The starting design was a 76-residue minibinder of three helices, set against a universal stress protein from Desulfarculaceae.

Target sequence: MAQIKNILYPVDFTEHHAKVLPMVKEMVQKLGASLHTLHVVEDLGHYANFFVPHPSLDKMESDLKSGAQRKMEEFVAKHFADFPGVTAEVVNGDPASEVIKYAQEKNIDLIITATHGRKGLEHAIFGSVAENVVRNSPVPVLTINPYKLK

Starting binder: EPIMTEEKREKLIKRLLKNEEAHERFVYVYKQNKDLWKEGAEENGNEKEAEMLLEMMKDILEEVKKLKKELKKEEQ

Predicted starting complex, target first:
Amino acid sequence: MAQIKNILYPVDFTEHHAKVLPMVKEMVQKLGASLHTLHVVEDLGHYANFFVPHPSLDKMESDLKSGAQRKMEEFVAKHFADFPGVTAEVVNGDPASEVIKYAQEKNIDLIITATHGRKGLEHAIFGSVAENVVRNSPVPVLTINPYKLK
Amino acid sequence: EPIMTEEKREKLIKRLLKNEEAHERFVYVYKQNKDLWKEGAEENGNEKEAEMLLEMMKDILEEVKKLKKELKKEEQ
């Protein structure tokens, strides 16, 4: 039986994480696994062919990453004070591609992701990312709908 | 010196008009991350660059909104 040692939980800093995280933490603890959390900053890379190379684009991407790093620090302090072993990272890029890349590079055994980033939105952008991750992940993906939890 | 030529701006607007997923993604990048950009730019001393880029994105989104409204009128 393959052992689950490393679990990845990608985050987008919305409030739905408060509904999902108790379940994620319980699973991590029961499996004796290490928890990774990752935020992918969706920069202007999808639009690169519409820009001229320019120093302001590099500054914008750097500034966005700096802001997201501070937000991740706040997120960790708020939600993982009782879970000090969590690995938290911020990267720039395409959300689905970077989640998959992280899983390969960090030897993740299981990805846990929420299917909805907002209350009542069936076609939110994060839902599209989750679908891409499920289709292309090198490891099992557990999806949780935060608004259908009991 | 511009970061986006008028030709490329028009191509982006056309893409956002034709592809709803691309439009929603651009809105997401603008609206949900703009405070992250401003905070990072303030930390790094790049407030003017951040304001310029955010205003450009806002202008593109307003043009897309205007054009969608005009297309809807023509269909009716």
């Amino acid at each position: 039986m393959a052992q689950i040692k490393n679990i990845l939980y990608p985050v987008d800093f919305t409030e739905h994480h408060a509904k999902v995280l108790p379940m994620v933490k319980e699973m991590v603890q029961k499996l004796g696994a290490s928890l990774h959390t990752l935020h992918v900053v969706e920069d202007l890379g999808h639009y690169a062919n519409f820009f001229v190379p320019h120093p302001s684009l590099d500054k914008m991407e750097s500034d966005l990453k700096s802001g997201a790093q501070r937000k991740m620090e706040e997120f960790v302090a708020k939600h993982f004070a009782d879970f000090p072993g969590v690995t938290a990272e911020v990267v720039n890029g395409d959300p689905a591609s970077e989640v998959i890349k992280y899983a390969q590079e960090k030897n993740i055994d299981l990805i846990i992701t929420a299917t909805h980033g907002r209350k009542g939105l069936e076609h939110a952008i994060f839902g599209s990312v989750a679908e891409n991750v499920v289709r292309n992940s090198p490891v099992p993906v557990l999806t949780i709908n935060p608004y259908k939890l009991k | 010196e511009p970061i986006m030529t008028e030709e490329k701006r028009e191509k982006l607007i056309k893409r956002l008009l034709k592809n709803e997923e691309a439009h929603e993604r651009f809105v997401y990048v603008y609206k949900q991350n703009k405070d992250l950009w401003k905070e990072g730019a303030e930390e790094n001393g790049n407030e003017k660059e951040a304001e310029m880029l955010l205003e450009m994105m806002k202008d593109i989104l307003e043009e897309v909104k205007k054009l969608k409204k005009e297309l809807k009128k023509e269909e009716q």

The binder's opening loop and first helix gathered around the target's aromatic residues Y47, F50 and F51. Its second helix ran past target E42 and along the helix bearing target M60, D63 and L64, while its third touched target L44, F51, K59 and M60. All structures and affinities described here were predicted by computation, with no measurement behind them. Each step edited the best design so far, called the reference.

## Step 1: L36I

Binder L36, in the second helix, lay against target L64, G67, A68 and K71. With isoleucine in its place, predicted affinity was far lower. The variant could not be placed reliably on the target, so no contacts explained why so modest an edit cost so much.

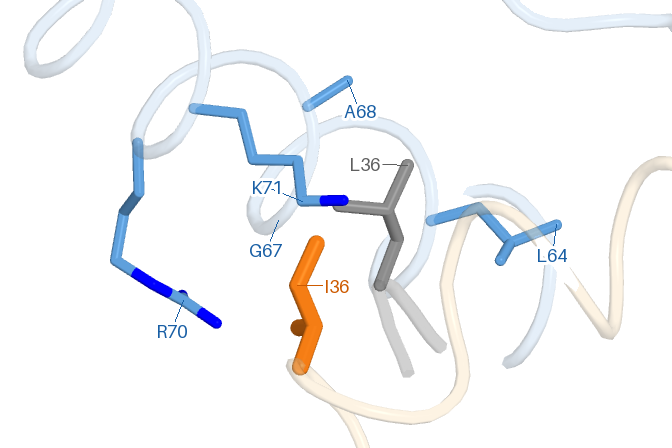
Binder edit L36I, with the old side chain in gray, the new one in orange, and target L64, G67, A68 and K71 in blue. Each close-up shows one of several predicted models, with close polar atoms joined by dashes; a bond that most other predictions lack is treated as absent in the text.

## Step 2: N44H

Histidine replaced binder N44, a second-helix residue that hydrogen-bonded to target D63 and S66. Predicted affinity fell steeply, and no dependable binding arrangement emerged. The bulkier ring may have been unable to reproduce the amide's hydrogen bonds.

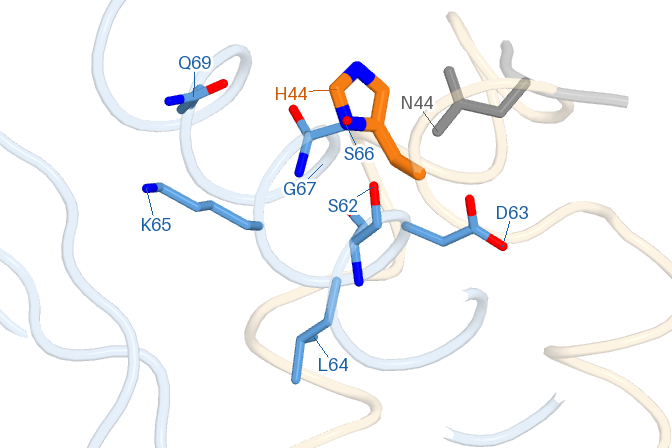
N44H laid onto the reference pose, near target D63, S66 and G67.

## Step 3: I3F

In the binder's opening loop, I3 touched target F51 and H54 and shared a backbone hydrogen bond with target V52. Phenylalanine here gave higher predicted affinity, and I3F entered the reference. F3 kept the backbone bond and lay against target F51, S56 and L57. Elsewhere, binder W37 gained a hydrogen bond to the backbone of target M60, and binder L53 reached target L44. The larger ring probably filled this mostly nonpolar patch better.

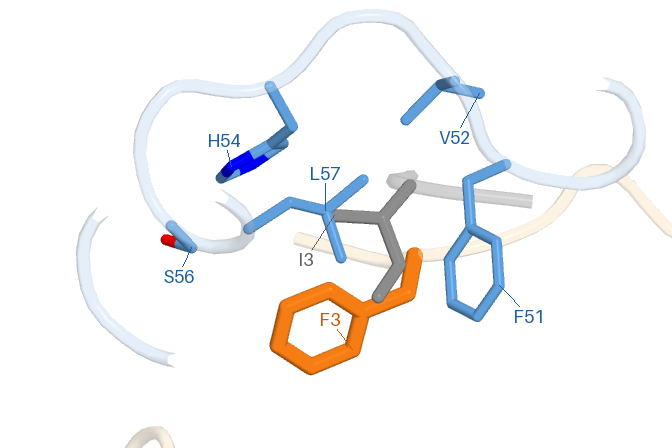
I3F beside target F51, V52, H54, S56 and L57.

## Step 4: L36A

This edit trimmed binder L36 to alanine, removing most of the side chain that met target L64, G67, A68 and K71. The result was a far lower predicted affinity, with no trustworthy placement. Lost packing surface may have contributed, although size alone could not explain the earlier isoleucine result.

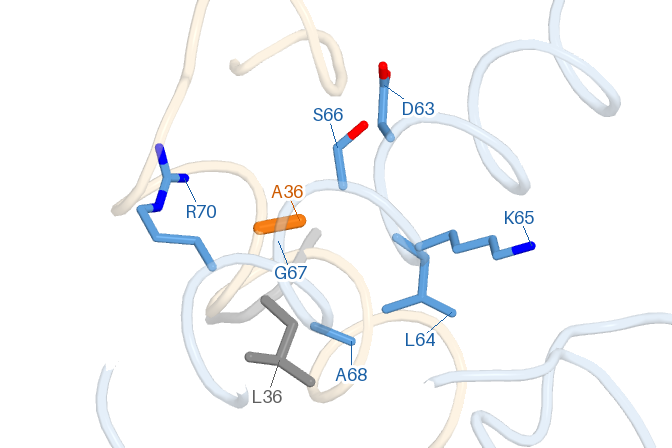
L36A superimposed on the reference pose, with target L64, G67 and A68.

## Step 5: L36T

Threonine, small and partly polar, was next to replace binder L36 against target L64, G67, A68 and K71. Predicted affinity was about the same, and the reference kept leucine. T36 touched the same target residues. Because threonine branches at the beta carbon just as isoleucine does, branching alone could not account for the loss with L36I.

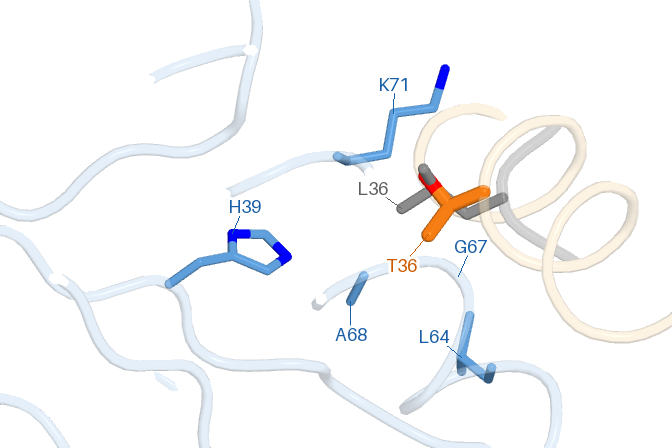
L36T facing target L64, G67, A68 and K71.

## Step 6: M57Q

Binder M57, in the third helix, rested on target L44. Exchanging it for the more polar glutamine left predicted affinity essentially unchanged, and the edit was not kept. Q57 only grazed target L44, suggesting that the methionine contact had contributed little.

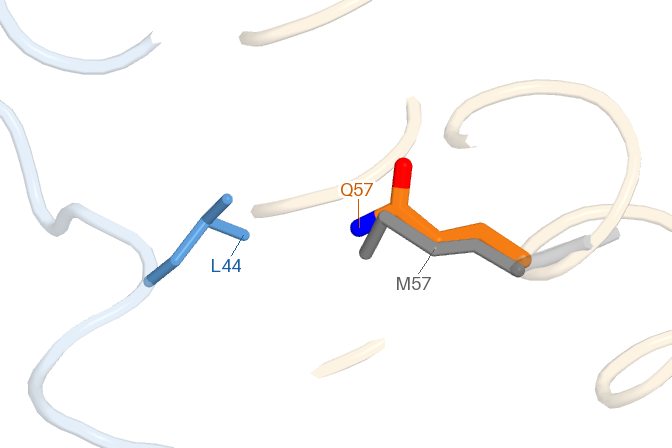
M57Q next to target L44.

## Step 7: Q32Y

Tyrosine replaced binder Q32, which brushed target D12 from the second helix. Predicted affinity hardly moved, so glutamine stayed. Y32 hydrogen-bonded to the backbone of target D12 and met target H39 and R118, while binder K31 reached target L121. The contacts did not explain why these additions brought no benefit.

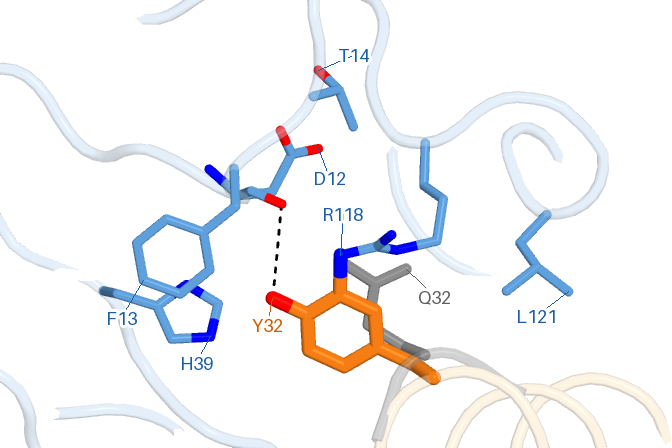
Q32Y among target D12, H39, R118 and L121.

## Step 8: L53E

Binder L53, in the third helix, nestled among target L44, F51 and M60. Glutamate at this position lowered predicted affinity. E53 retained only target M60, while binder F3 lost target L57 and binder M57 lost target L44. A carboxylate is costly to bury among nonpolar groups, and it probably loosened the surrounding packing.

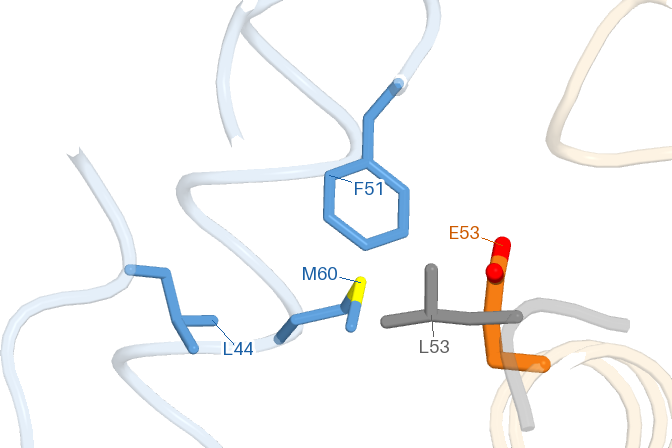
L53E with target L44, F51 and M60.

## Step 9: N33S

From the second helix, binder N33 hydrogen-bonded to the backbone of target E42 and touched target L64. Predicted affinity was lower with serine. S33 lost the bond and scarcely reached target L64. Binder Q32 took up a bond to the target E42 backbone, but binder A22 lost its bond to target Y47, and binder M57 left target L44. Serine was probably too short to do the work of asparagine.

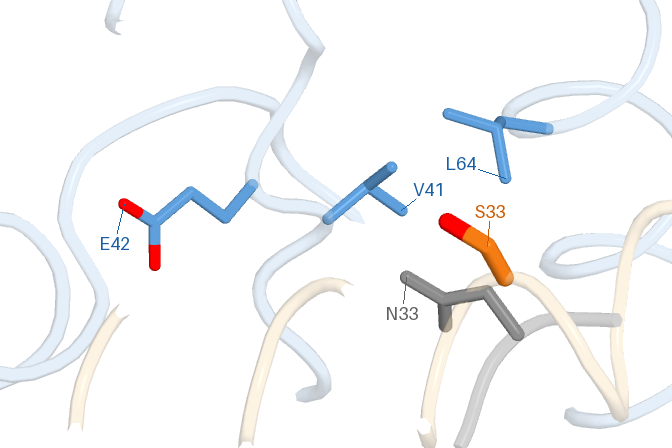
N33S near target V41, E42 and L64.

## Step 10: L36P

Proline, which often disturbs helices, replaced binder L36 opposite target L64, G67, A68 and K71. Predicted affinity held level, and the reference was unchanged. P36 lost target L64 but kept the other contacts. No simple rule of size or helix preference explained why proline and threonine were tolerated when alanine and isoleucine were not.

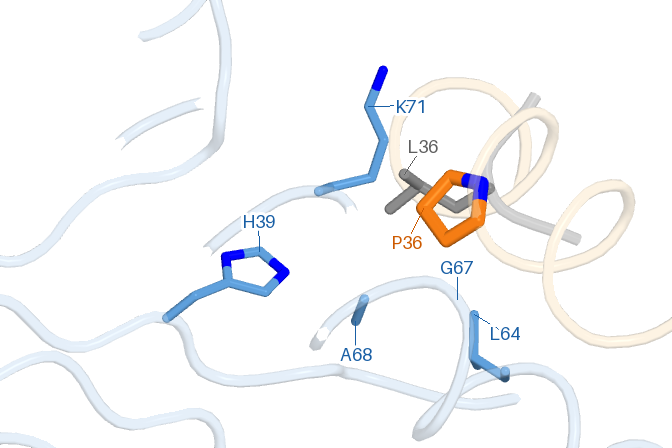
L36P opposite target L64, G67, A68 and K71.

## Step 11: E49A

Binder E49, in the third helix, formed a salt bridge with target K59. Cutting it back to alanine sent predicted affinity far lower and left the binder's placement uncertain. Loss of the charge pair was a plausible cause, though the edit also removed side-chain bulk.

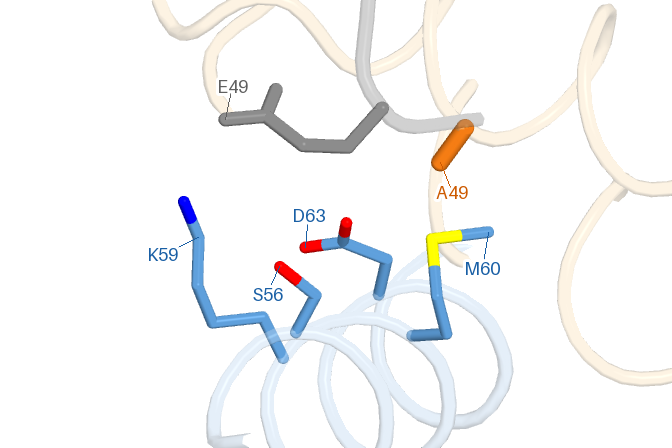
E49A laid onto the reference pose, near target S56, K59, M60 and D63.

## Step 12: Q32G

Glycine removed the side chain of binder Q32, which had only a glancing contact with target D12. There was no appreciable change in predicted affinity, and the edit was set aside. G32 made no persistent target contact. Together with Q32Y, this suggested that the interface depended little on this side chain.

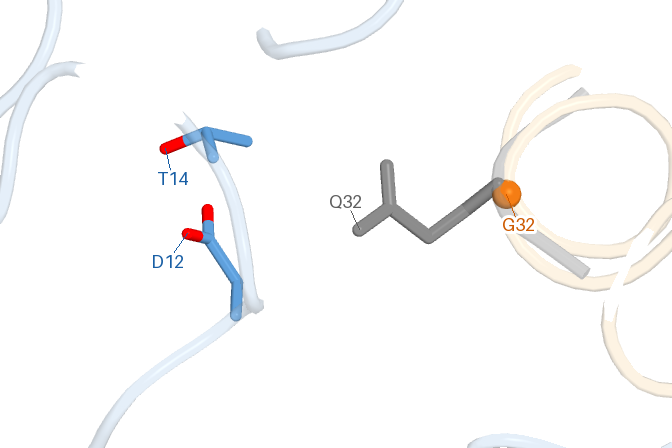
Q32G near target D12 and T14.

## Step 13: A22K

Binder A22, early in the second helix, hydrogen-bonded through its backbone to target Y47. Lysine gave much the same predicted affinity and was not carried forward. K22 kept that bond and added nothing, as might be expected of a contact that needs no particular side chain.

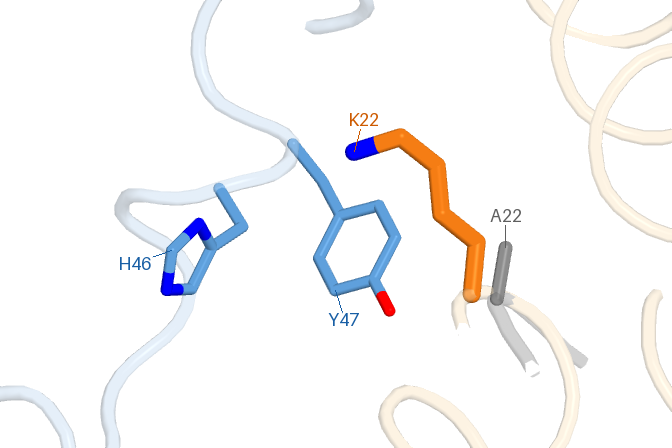
A22K beside target H46 and Y47.

## Step 14: A41G

Binder A41, late in the second helix, sat against target D63. Predicted affinity dropped sharply when glycine took its place, and the complex could not be modelled with confidence. Removing the methyl group may have both cost a close contact and made the helix less stable.

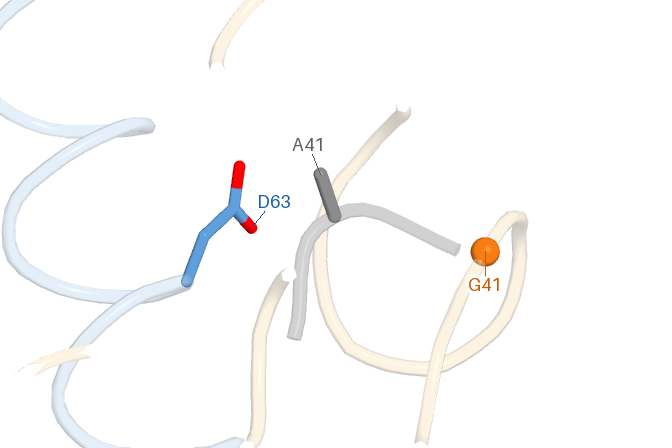
A41G superimposed on the reference pose, beside target D63.

## Step 15: V29I

Isoleucine added one carbon to binder V29, which touched target E42 from the second helix. Predicted affinity rose, and V29I joined I3F in the reference. I29 reached target D43 and Y47 as well as E42. Binder R25 also gained contact with target Y47, although binder L53 lost target F51. The longer side chain probably filled space that valine had left open.

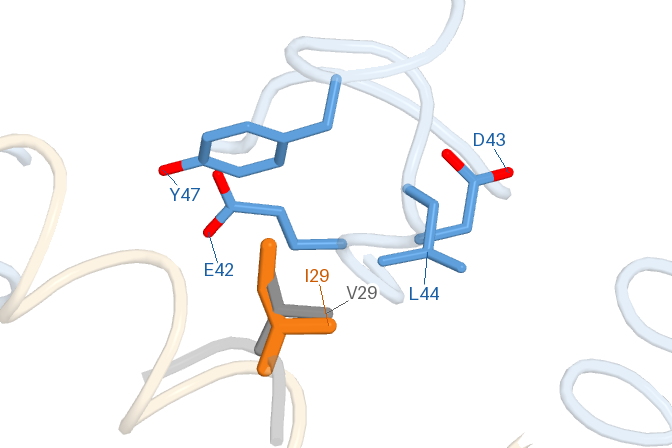
V29I among target E42, D43, L44 and Y47.

## Step 16: Y28K

Binder Y28, in the second helix, made only light contact with target E42 and I125. With lysine there, predicted affinity stayed about level, and tyrosine was retained. K28 skimmed target E42, P95 and V129 without forming a salt bridge. Binder F3 traded target S56 for M60, binder I29 gained target L44, and binder E24 lost target I125. A positive charge near target E42 was apparently not enough by itself.

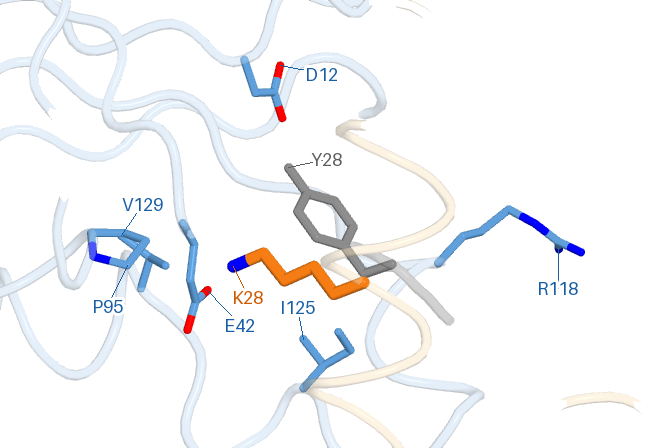
Y28K near target E42, P95, I125 and V129.

## Step 17: A22Y

Tyrosine replaced binder A22, whose contact was its backbone bond to target Y47. Predicted affinity was little altered, so alanine remained. Y22 kept the bond, added another to the backbone of target H46, and lay against target Y47 and F50. Binder I29 also gained target L44. However, binder R25 lost its hydrogen bond to target H46 and binder E24 left target I125, so gains and losses may have cancelled.

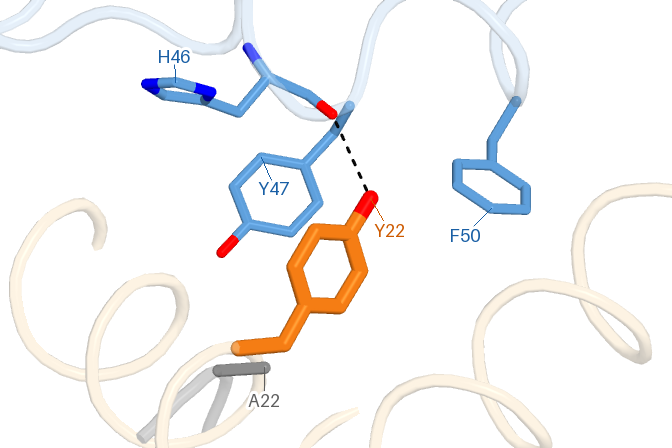
A22Y with target H46, Y47 and F50.

## Step 18: Y28R

Arginine replaced binder Y28, which still only brushed target E42 and I125. Predicted affinity was higher, and the edit was kept. R28 formed a salt bridge with target E42 and lay against target P95, I125 and V129. Binder I29 gained target L44, and binder E39 paired with target K71. Binder F3 lost target S56, binder E24 lost target I125, and binder R25 lost its hydrogen bond to target H46. Arginine's longer reach and broad guanidinium group probably allowed the charge pairing and packing that lysine had not achieved.

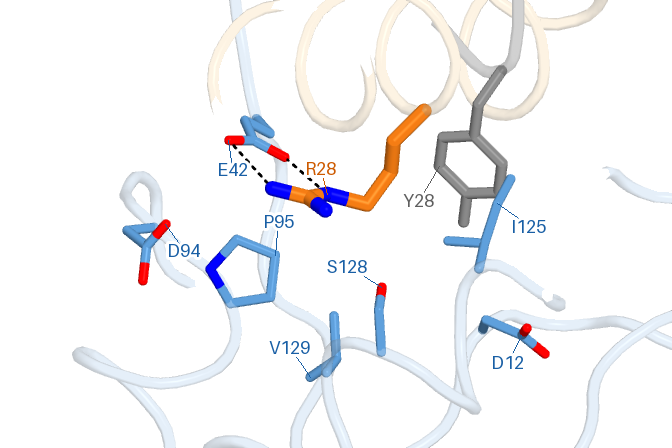
Y28R among target E42, P95, I125 and V129.

## The final design

The best design carried I3F, V29I and Y28R. Its predicted affinity was far higher than that of the start, and its interface was modelled with confidence.

Final binder: EPFMTEEKREKLIKRLLKNEEAHERFVRIYKQNKDLWKEGAEENGNEKEAEMLLEMMKDILEEVKKLKKELKKEEQ

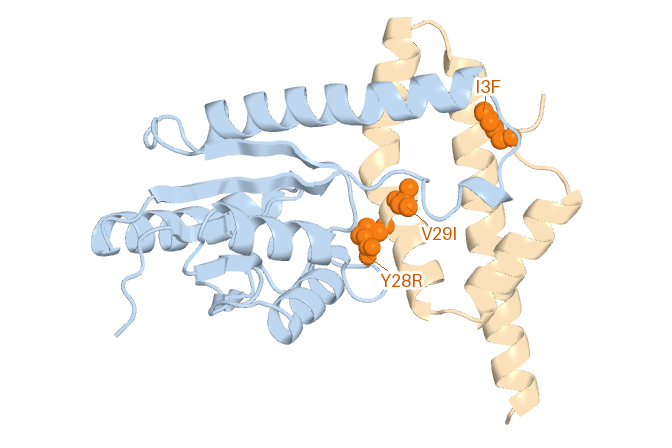
The final complex, with the target in pale blue, the binder in pale orange, and the edited binder side chains F3, R28 and I29 as orange spheres.

## What the predictions favored

The predictions favored nonpolar cover for the target surface formed by L44, Y47, F50, F51, L57 and M60. On the binder, this meant phenylalanine at 3, isoleucine at 29 and leucine rather than glutamate at 53. Binder M4, L12, F26 and W37 also lined this surface but were not varied. Around target E42, the favored binder residues were arginine at 28, beside R25, and asparagine at 33 to reach the target backbone. Lysine at 28 brought no gain, and serine at 33 was unfavorable.

Along the target helix running through K59, D63 and K71, the predictions favored keeping binder A41, N44 and E49, where glycine, histidine and alanine, respectively, were very costly. Binder position 36 accepted leucine, threonine or proline, but not isoleucine or alanine. Binder positions 22, 32 and 57 tolerated every edit tried, and extra contacts from tyrosine at 22 or 32 did not raise predicted affinity.